Designing a minibinder against a DUF4276 family protein, one trial at a time

The target is a DUF4276 family protein from Rhodocyclales, and the sequence used here may be only one domain of it.

Target sequence: MKEIAVYFEGGGDIRETQAQLRNGMNLFLRTLKDLADARGWRWRLVALGGREQAYRKWQRSVDASPDVLHILLVDSEAEVSRSPCEHLRNRPGDGWAIKKAHEPQVHLMAQCMEAWLVADAEGLAGYYKKGFAVSQLPKRQNLEEEPKTSIYQALERATSKTKKGAYGKIKHASALLALVDPNKARQRCPHCDRLFATLEGRFEGA

The site is mostly helical. One target helix offers Q20, R22, N23, N26, L27, R30, K33, D34 and D37. A second stretch supplies S174, A175, L177, A178 and L179, and runs on into V180, D181 and P182. Off to one side sit three lysines: K129, K163 and K164. So the surface has an oily strip, a good deal of positive charge and a few acids.

The binder is a 73-residue minibinder with three helices. At the start, helix 2 lies along the site with L33, M34 and I37 on the oily strip and a run of acids facing the basic residues. Helix 3 brings several arginines.

Starting sequence: NNDDDDGGTLQQILEYLEKMREEEGENREEFQLMMEIFMDDIEDSDGDPEDEEWIRRKFQEFIERLERRRRRR

All structures and outcomes below come from computation; none of this has been tested at the bench. In each trial, changes are made to the parent sequence, meaning the best design so far, and the result is compared with it.

1. Q: Take N27Y + I37E + D44W. In the parent sequence, N27 sits in a loop and H-bonds to the target's K33. On helix 2, I37 packs against A175 and L179, while D44 forms salt bridges with K163 and K164 and rests on K129 and K164. If these changes were made, would you call the result a stronger or weaker binder?
A: Weaker, by a large predicted margin. The model no longer places the binder with confidence, so there are no new contacts to interpret. I37E puts a charge where an oily side chain met A175 and L179, which may contribute, but the three changes came together and can't be separated. The parent sequence stays as it was.

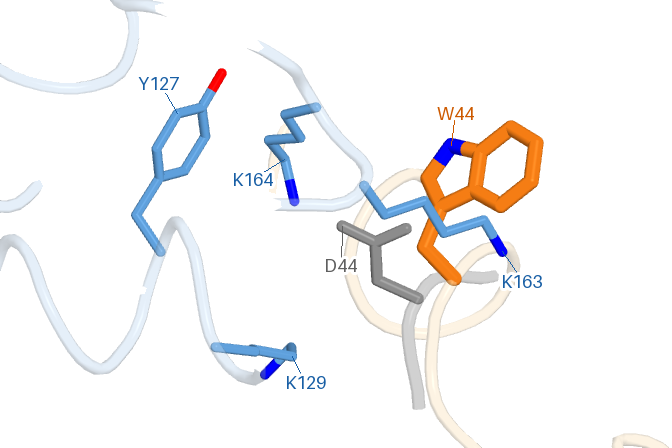
Close-up of D44W laid onto the starting pose, with the old side chain in gray, the new one in orange and the target's Y127, K129, K163 and K164 in blue. Only one of the repeated predictions is pictured each time, with dashes for its possible hydrogen bonds; a bond that most other predictions lack is treated as absent in the text.

2. Q: R70 is on helix 3, where it forms a salt bridge with the target's D34 but also sits near the like-charged R30. I'm worried R70F might wreck binding. Should I be?
A: No, it is predicted to improve binding. F70 packs on L27, even though the salt bridge to D34 is gone and the binder's R69 gives up its packing on A178, L179 and V180. The likely reason is that an aromatic ring suits L27 and no longer sets a positive charge near R30. R70F joins the parent sequence.

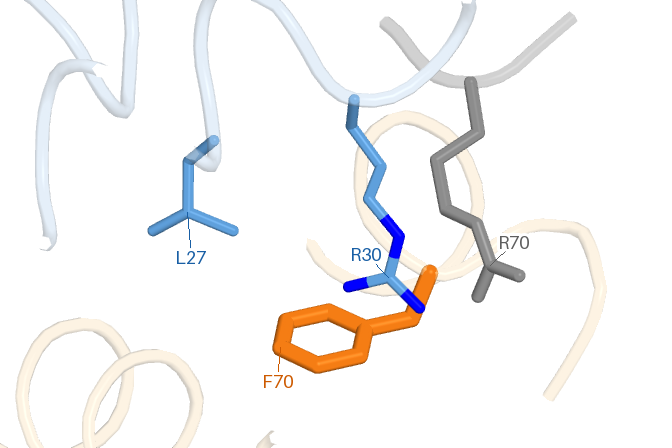
Close-up of R70F beside the target's L27 and R30.

3. Q: Next is L33F + E36M + R65F. On helix 2, L33 packs on the target's N23 and S174, and E36 has no lasting contact. On helix 3, R65 lies against L179. Give me a call on this set: keep, cut, or indifferent?
A: Keep; binding is predicted to improve by a large margin. F33 now reaches Q20, N23, S174, A175 and A178, M36 still touches nothing steadily, and F65 stays on L179. Elsewhere, the backbone of E26 gains an H-bond to K33, and N27 packs on R30. The larger ring at 33 probably covers more of the groove, though the trial can't divide the credit. All three changes are carried forward.

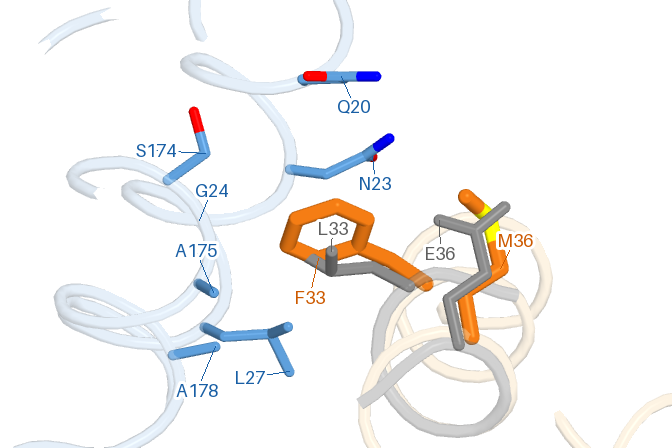
Close-up of L33F and E36M with the target's Q20, N23, G24, L27, S174, A175 and A178.

4. Q: E26 is in the loop before helix 2. Its backbone H-bonds to the target's K33, and its acidic side chain sits near another acid, D37. If E26L were made, would you call the result a stronger or weaker binder?
A: Weaker, and the predicted drop is large. L26 only grazes L27 and R30. The neighboring N27 loses both its packing on R30 and its H-bond to K33, and E30 loses its H-bond to N26. Leucine has no charge to offer the basic R30 and K33, which may matter more than relief from D37. The parent sequence keeps E26.

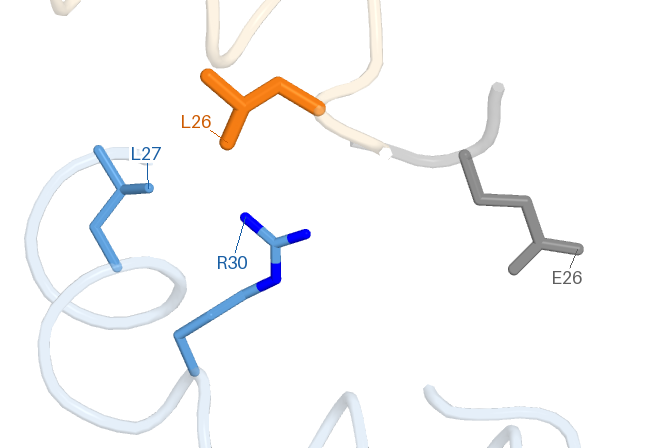
Close-up of E26L with the target's L27 and R30.

5. Q: R72 is in the tail after helix 3 and has no lasting contact with the target. I'm worried R72E might wreck binding. Should I be?
A: Yes, binding is predicted to worsen, though not as drastically as in the last trial. E72 makes no steady contact either. The side chain of R69 picks up H-bonds to the backbone of A178 and L179, while E26 loses its backbone H-bond to K33. These mixed shifts don't really explain the result. The change is dropped.

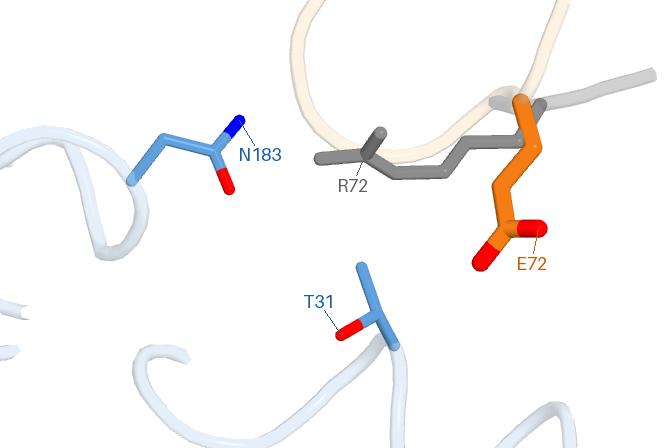
Close-up of R72E with the target's T31 and N183.

6. Q: R69 is on helix 3. Its side chain H-bonds to the backbone of the target's L27 and V180 and packs on P182. Give me a call on R69Q: keep, cut, or indifferent?
A: Cut; binding is predicted to worsen by a large margin. Q69 manages one side-chain H-bond, to the backbone of A178, and the loop contacts from E26 to K33 and from N27 to R30 disappear. Glutamine is shorter than arginine, so it probably can't span the same set of partners. R69 remains.

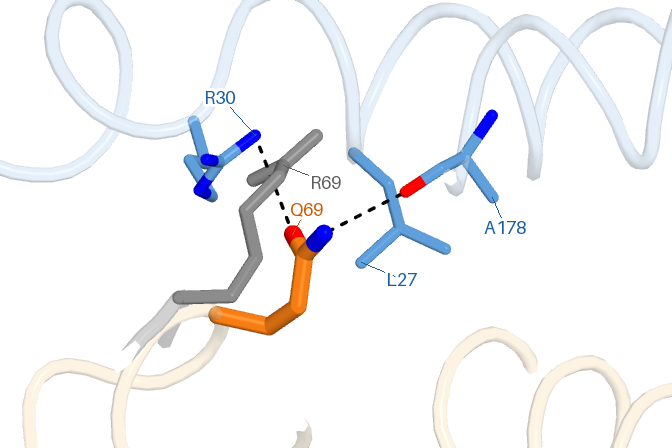
Close-up of R69Q with the target's L27, R30 and A178.

7. Q: N27 packs on the target's R30 and H-bonds to K33. If N27D were made, putting an acid beside two basic residues, would you call the result a stronger or weaker binder?
A: Weaker, with a large predicted loss. D27 holds no steady contact at all. E26 loses its backbone H-bond to K33, and E30 loses its hold on N26, while F33 gains packing on L27. Charge alone would seem to favor aspartate here, so the contacts show what is lost but not why. N27 stays.

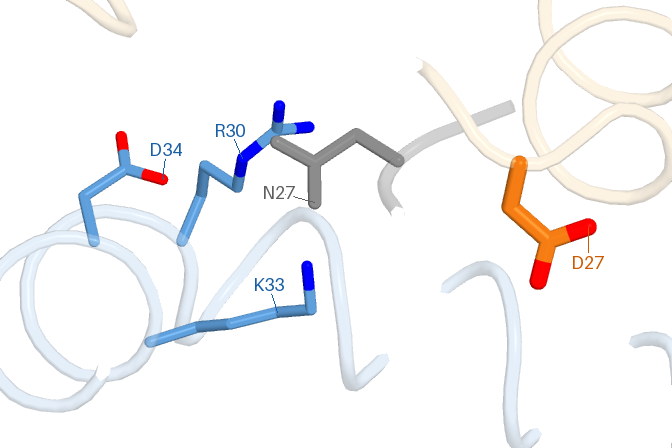
Close-up of N27D with the target's R30, K33 and D34.

8. Q: Now R21L + E26L + R69Q. R21, on helix 1, touches nothing steadily. E26 has its backbone H-bond to the target's K33, and R69 holds the backbone of L27 and V180 and packs on P182. I'm worried this set might wreck binding. Should I be?
A: Yes, binding is predicted to worsen greatly. L21 stays free of the target and L26 packs on L27. Q69 finds a new set of partners: D120, the backbone of L179, and R30 through its own backbone. N27 still loses both of its contacts. The new H-bonds apparently don't make up for that, and E26L and R69Q each did badly alone. None of the three is kept.

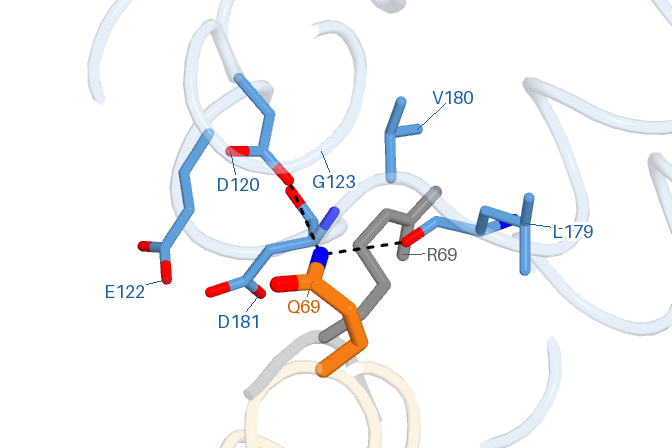
Close-up of R69Q with the target's D120, E122, G123, L179, V180 and D181.

9. Q: E67 is on helix 3 and has no steady contact with the target. Give me a call on E67R: keep, cut, or indifferent?
A: Indifferent; predicted binding is flat. R67 makes no steady contact either, and nothing else at the interface changes. Even a full reversal of charge seems to matter little here, probably because the position is away from the target. The parent sequence is left unchanged.

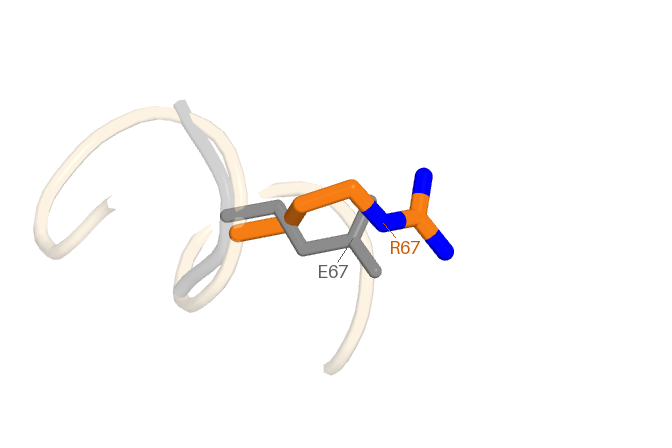
Close-up of E67R, with no target residue close enough to be drawn.

10. Q: Consider Y16E + R68S + R69Q. Y16 on helix 1 and R68 on helix 3 have no lasting contacts, while R69 grips the backbone of the target's L27 and V180 and packs on P182. If these were made, would you call the result a stronger or weaker binder?
A: Weaker, by a wide predicted margin. E16 and S68 stay out of contact, and Q69 keeps only an H-bond from its own backbone to R30. E26 loses K33, N27 loses R30, and F33 loses A178. The loss of arginine's reach at 69 is a likely contributor, since R69Q also failed alone. All three are dropped.

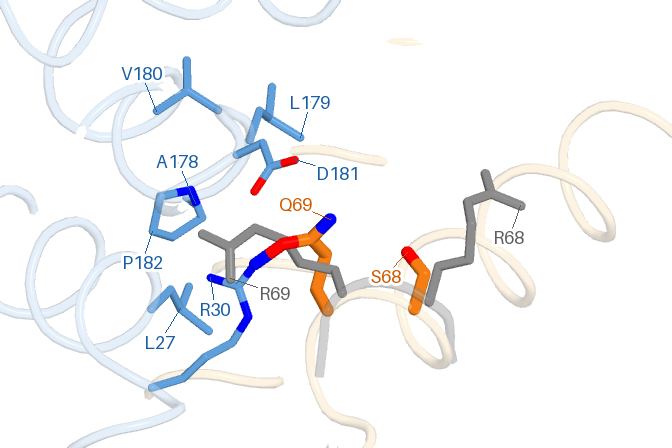
Close-up of R69Q and R68S with the target's L27, R30, A178, L179, V180, D181 and P182.

11. Q: Back to E26, with its backbone H-bond to the target's K33 and its acid near D37. I'm worried E26V might wreck binding. Should I be?
A: Yes, the model predicts much worse binding. V26 makes only marginal contact with R30, and N27 again loses both R30 and K33, though F33 gains L27. Like leucine, valine brings no negative charge to this basic corner, which may be the common problem. E26 stays.

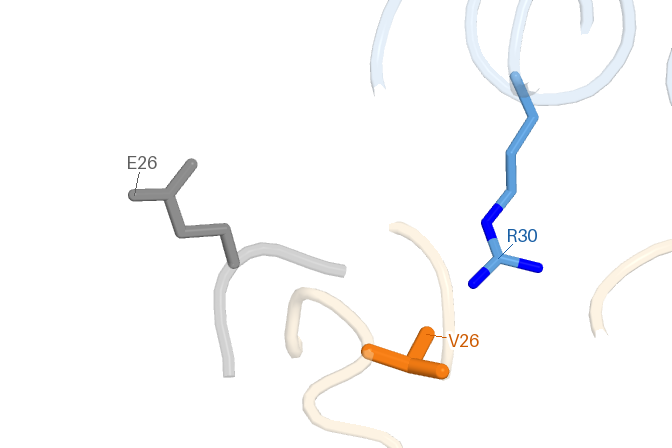
Close-up of E26V with the target's R30.

12. Q: Next comes E26L + R69Q + R72N. E26 has its backbone H-bond to the target's K33, R69 holds L27, V180 and P182, and R72 has no steady contact. Give me a call: keep, cut, or indifferent?
A: Cut; binding is predicted to worsen by a large margin. The whole pose shifts. L26 just brushes L27, Q69 turns to D120 and L179, and the backbone of N72 H-bonds to N183. D41 and D46 gain salt bridges with K164 and K163, yet N27 loses both its partners. The new contacts seem not to compensate, and the changes can't be untangled. None is kept.

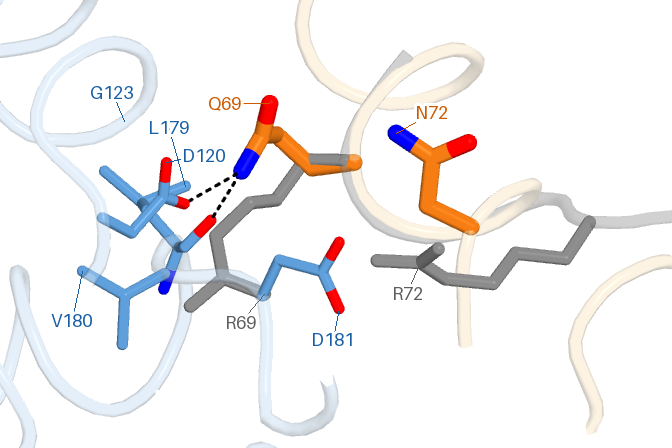
Close-up of R69Q and R72N with the target's D120, G123, L179, V180 and D181.

13. Q: D41 is on helix 2 and forms a salt bridge with the target's K129. If D41E were made, keeping the charge but lengthening the side chain, would you call the result a stronger or weaker binder?
A: Weaker, and the predicted loss is large. E41 still pairs with K129. Around it, though, D40 loses its salt bridge with K164, and the loop contacts from E26 to K33 and N27 to R30 go too. With the charge unchanged, the extra length is the likely culprit, perhaps by disturbing its neighbors. D41 stays.

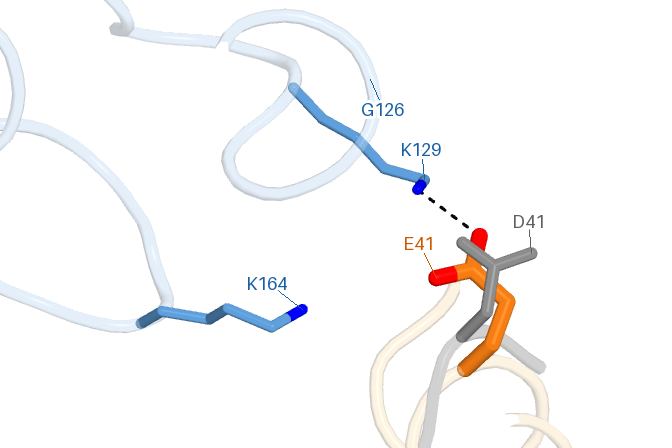
Close-up of D41E with the target's G126, K129 and K164.

14. Q: Try R28P + R68S + R69Q. R28 is in helix 2 and R68 in helix 3, neither with a steady contact; R69 holds the target's L27 and V180 backbone and packs on P182. I'm worried this might wreck binding. Should I be?
A: Yes, it is predicted to be far worse. P28 touches nothing, S68 comes only faintly near R30, and Q69 packs on L27 and R30 without any H-bond. N27 loses both its contacts. Proline tends to disrupt helices, which may add to the known cost of R69Q, but the shares are unclear. The parent sequence is unchanged.

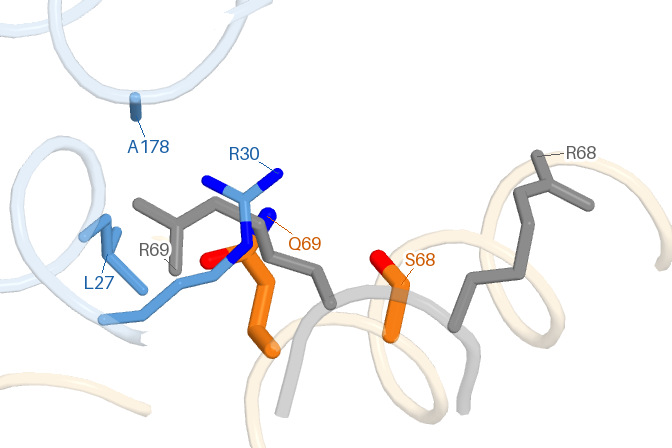
Close-up of R69Q and R68S with the target's L27, R30 and A178.

15. Q: Here is D6F + N27D + R69Q. D6 is in a loop with no steady contact, N27 holds the target's R30 and K33, and R69 holds L27, V180 and P182. Give me a call: keep, cut, or indifferent?
A: Cut; the predicted loss is large. F6 and D27 make no steady contact. Q69 packs on L27 and H-bonds to R30 through its backbone, and E30 gains a salt bridge with R30 but lets go of N26. N27D and R69Q each failed alone, so together they probably account for much of this. Nothing is carried forward.

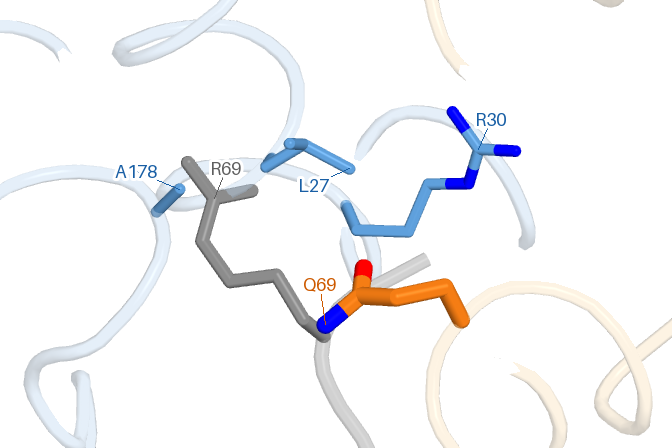
Close-up of R69Q with the target's L27, R30 and A178.

16. Q: Now K19R + E26L + R69Q. K19, on helix 1, has no steady contact; E26 has its backbone H-bond to the target's K33; R69 holds L27, V180 and P182. If these were made, would you call the result a stronger or weaker binder?
A: Weaker, again by a large predicted margin. R19 and L26 find no lasting contact. Q69 packs on L27 and H-bonds to the backbone of A178, and F33 and F65 gain a little packing. N27 loses both its partners. The extra oily contact appears not to repay the lost polar ones. All three are dropped.

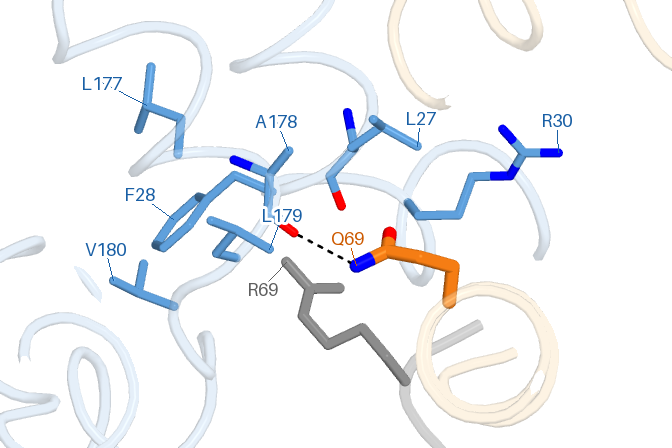
Close-up of R69Q with the target's L27, F28, R30, L177, A178, L179 and V180.

17. Q: Consider D44L + F65N + R69Y. D44 packs on the target's K164 and forms a salt bridge with it, F65 packs on L179, and R69 holds L27, V180 and P182. I'm worried this set might wreck binding. Should I be?
A: Yes, binding is predicted to be much worse. L44 still packs on K164 but has no charge to pair with it, and N65 has no steady contact. Y69 does rather well on paper, packing on R30, A178 and L179 and H-bonding to the backbone of the last two. Losing the acid and the ring at 65 may outweigh that, though no single change can be blamed. The parent sequence stands.

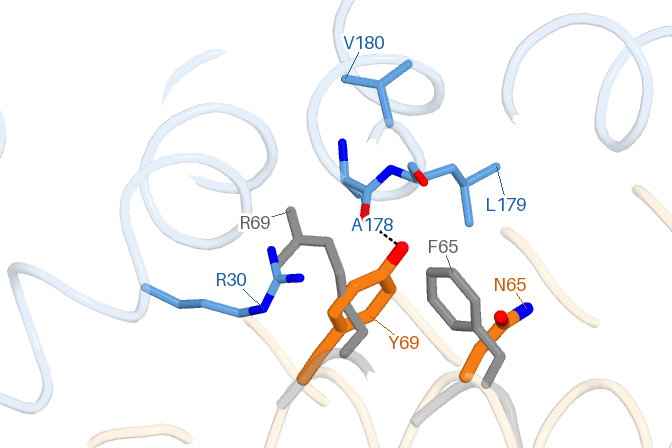
Close-up of R69Y and F65N with the target's R30, A178, L179 and V180.

18. Q: I37 is on helix 2, packed against the target's A175 and L179. Give me a call on I37S: keep, cut, or indifferent?
A: Cut; binding is predicted to worsen by a large margin. The model loses confidence in where the binder sits, so no new contacts can be read. Serine is small and polar, and probably a poor substitute for isoleucine against an oily surface. I37 stays.

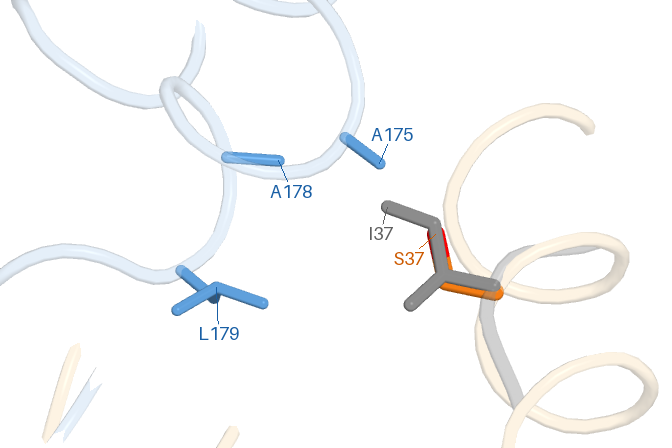
Close-up of I37S with the target's A175, A178 and L179.

The best design overall is the one from trial 3, carrying R70F + L33F + E36M + R65F. It is predicted to be far better than the starting design.

Final sequence: NNDDDDGGTLQQILEYLEKMREEEGENREEFQFMMMIFMDDIEDSDGDPEDEEWIRRKFQEFIEFLERRFRRR

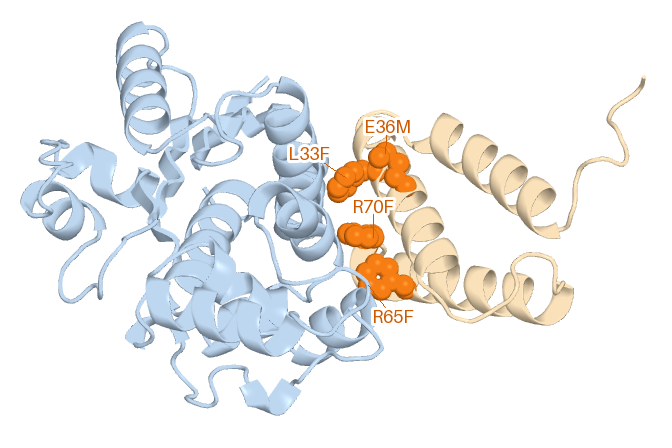
The whole final complex, with the target in pale blue, the binder in pale orange and the side chains that differ from the start as orange spheres.

What this target wants from a binder

The predictions favor an oily, partly aromatic face against L27, A175, A178 and L179. Position 70 gives the clearest case, since phenylalanine beat arginine there on its own. Phenylalanine at 33 and 65 looks good too, but those changes arrived together with E36M. Position 37 needs to stay oily: serine alone was costly, and glutamate was part of a set that failed.

Around that face, the target's basic residues call for acids. In the final model, E29 pairs with R22, E30 with K33, D40 with K164, D41 with K129 and D44 with K164. Length matters as well as charge, since D41E was predicted to be much worse. Replacing D44 with tryptophan or leucine failed only in company, so that lesson is softer.

The loop wants E26 and N27 as they are. Leucine and valine both failed at 26, and aspartate failed at 27 despite its inviting charge. At 69, the predictions favor a long, positively charged arginine that can reach backbone on the target. Glutamine failed alone and in every combination, and tyrosine failed within a set.

Finally, a residue without contacts isn't always free to change. E67R made no difference, but R72E was predicted to hurt for reasons the contacts don't reveal.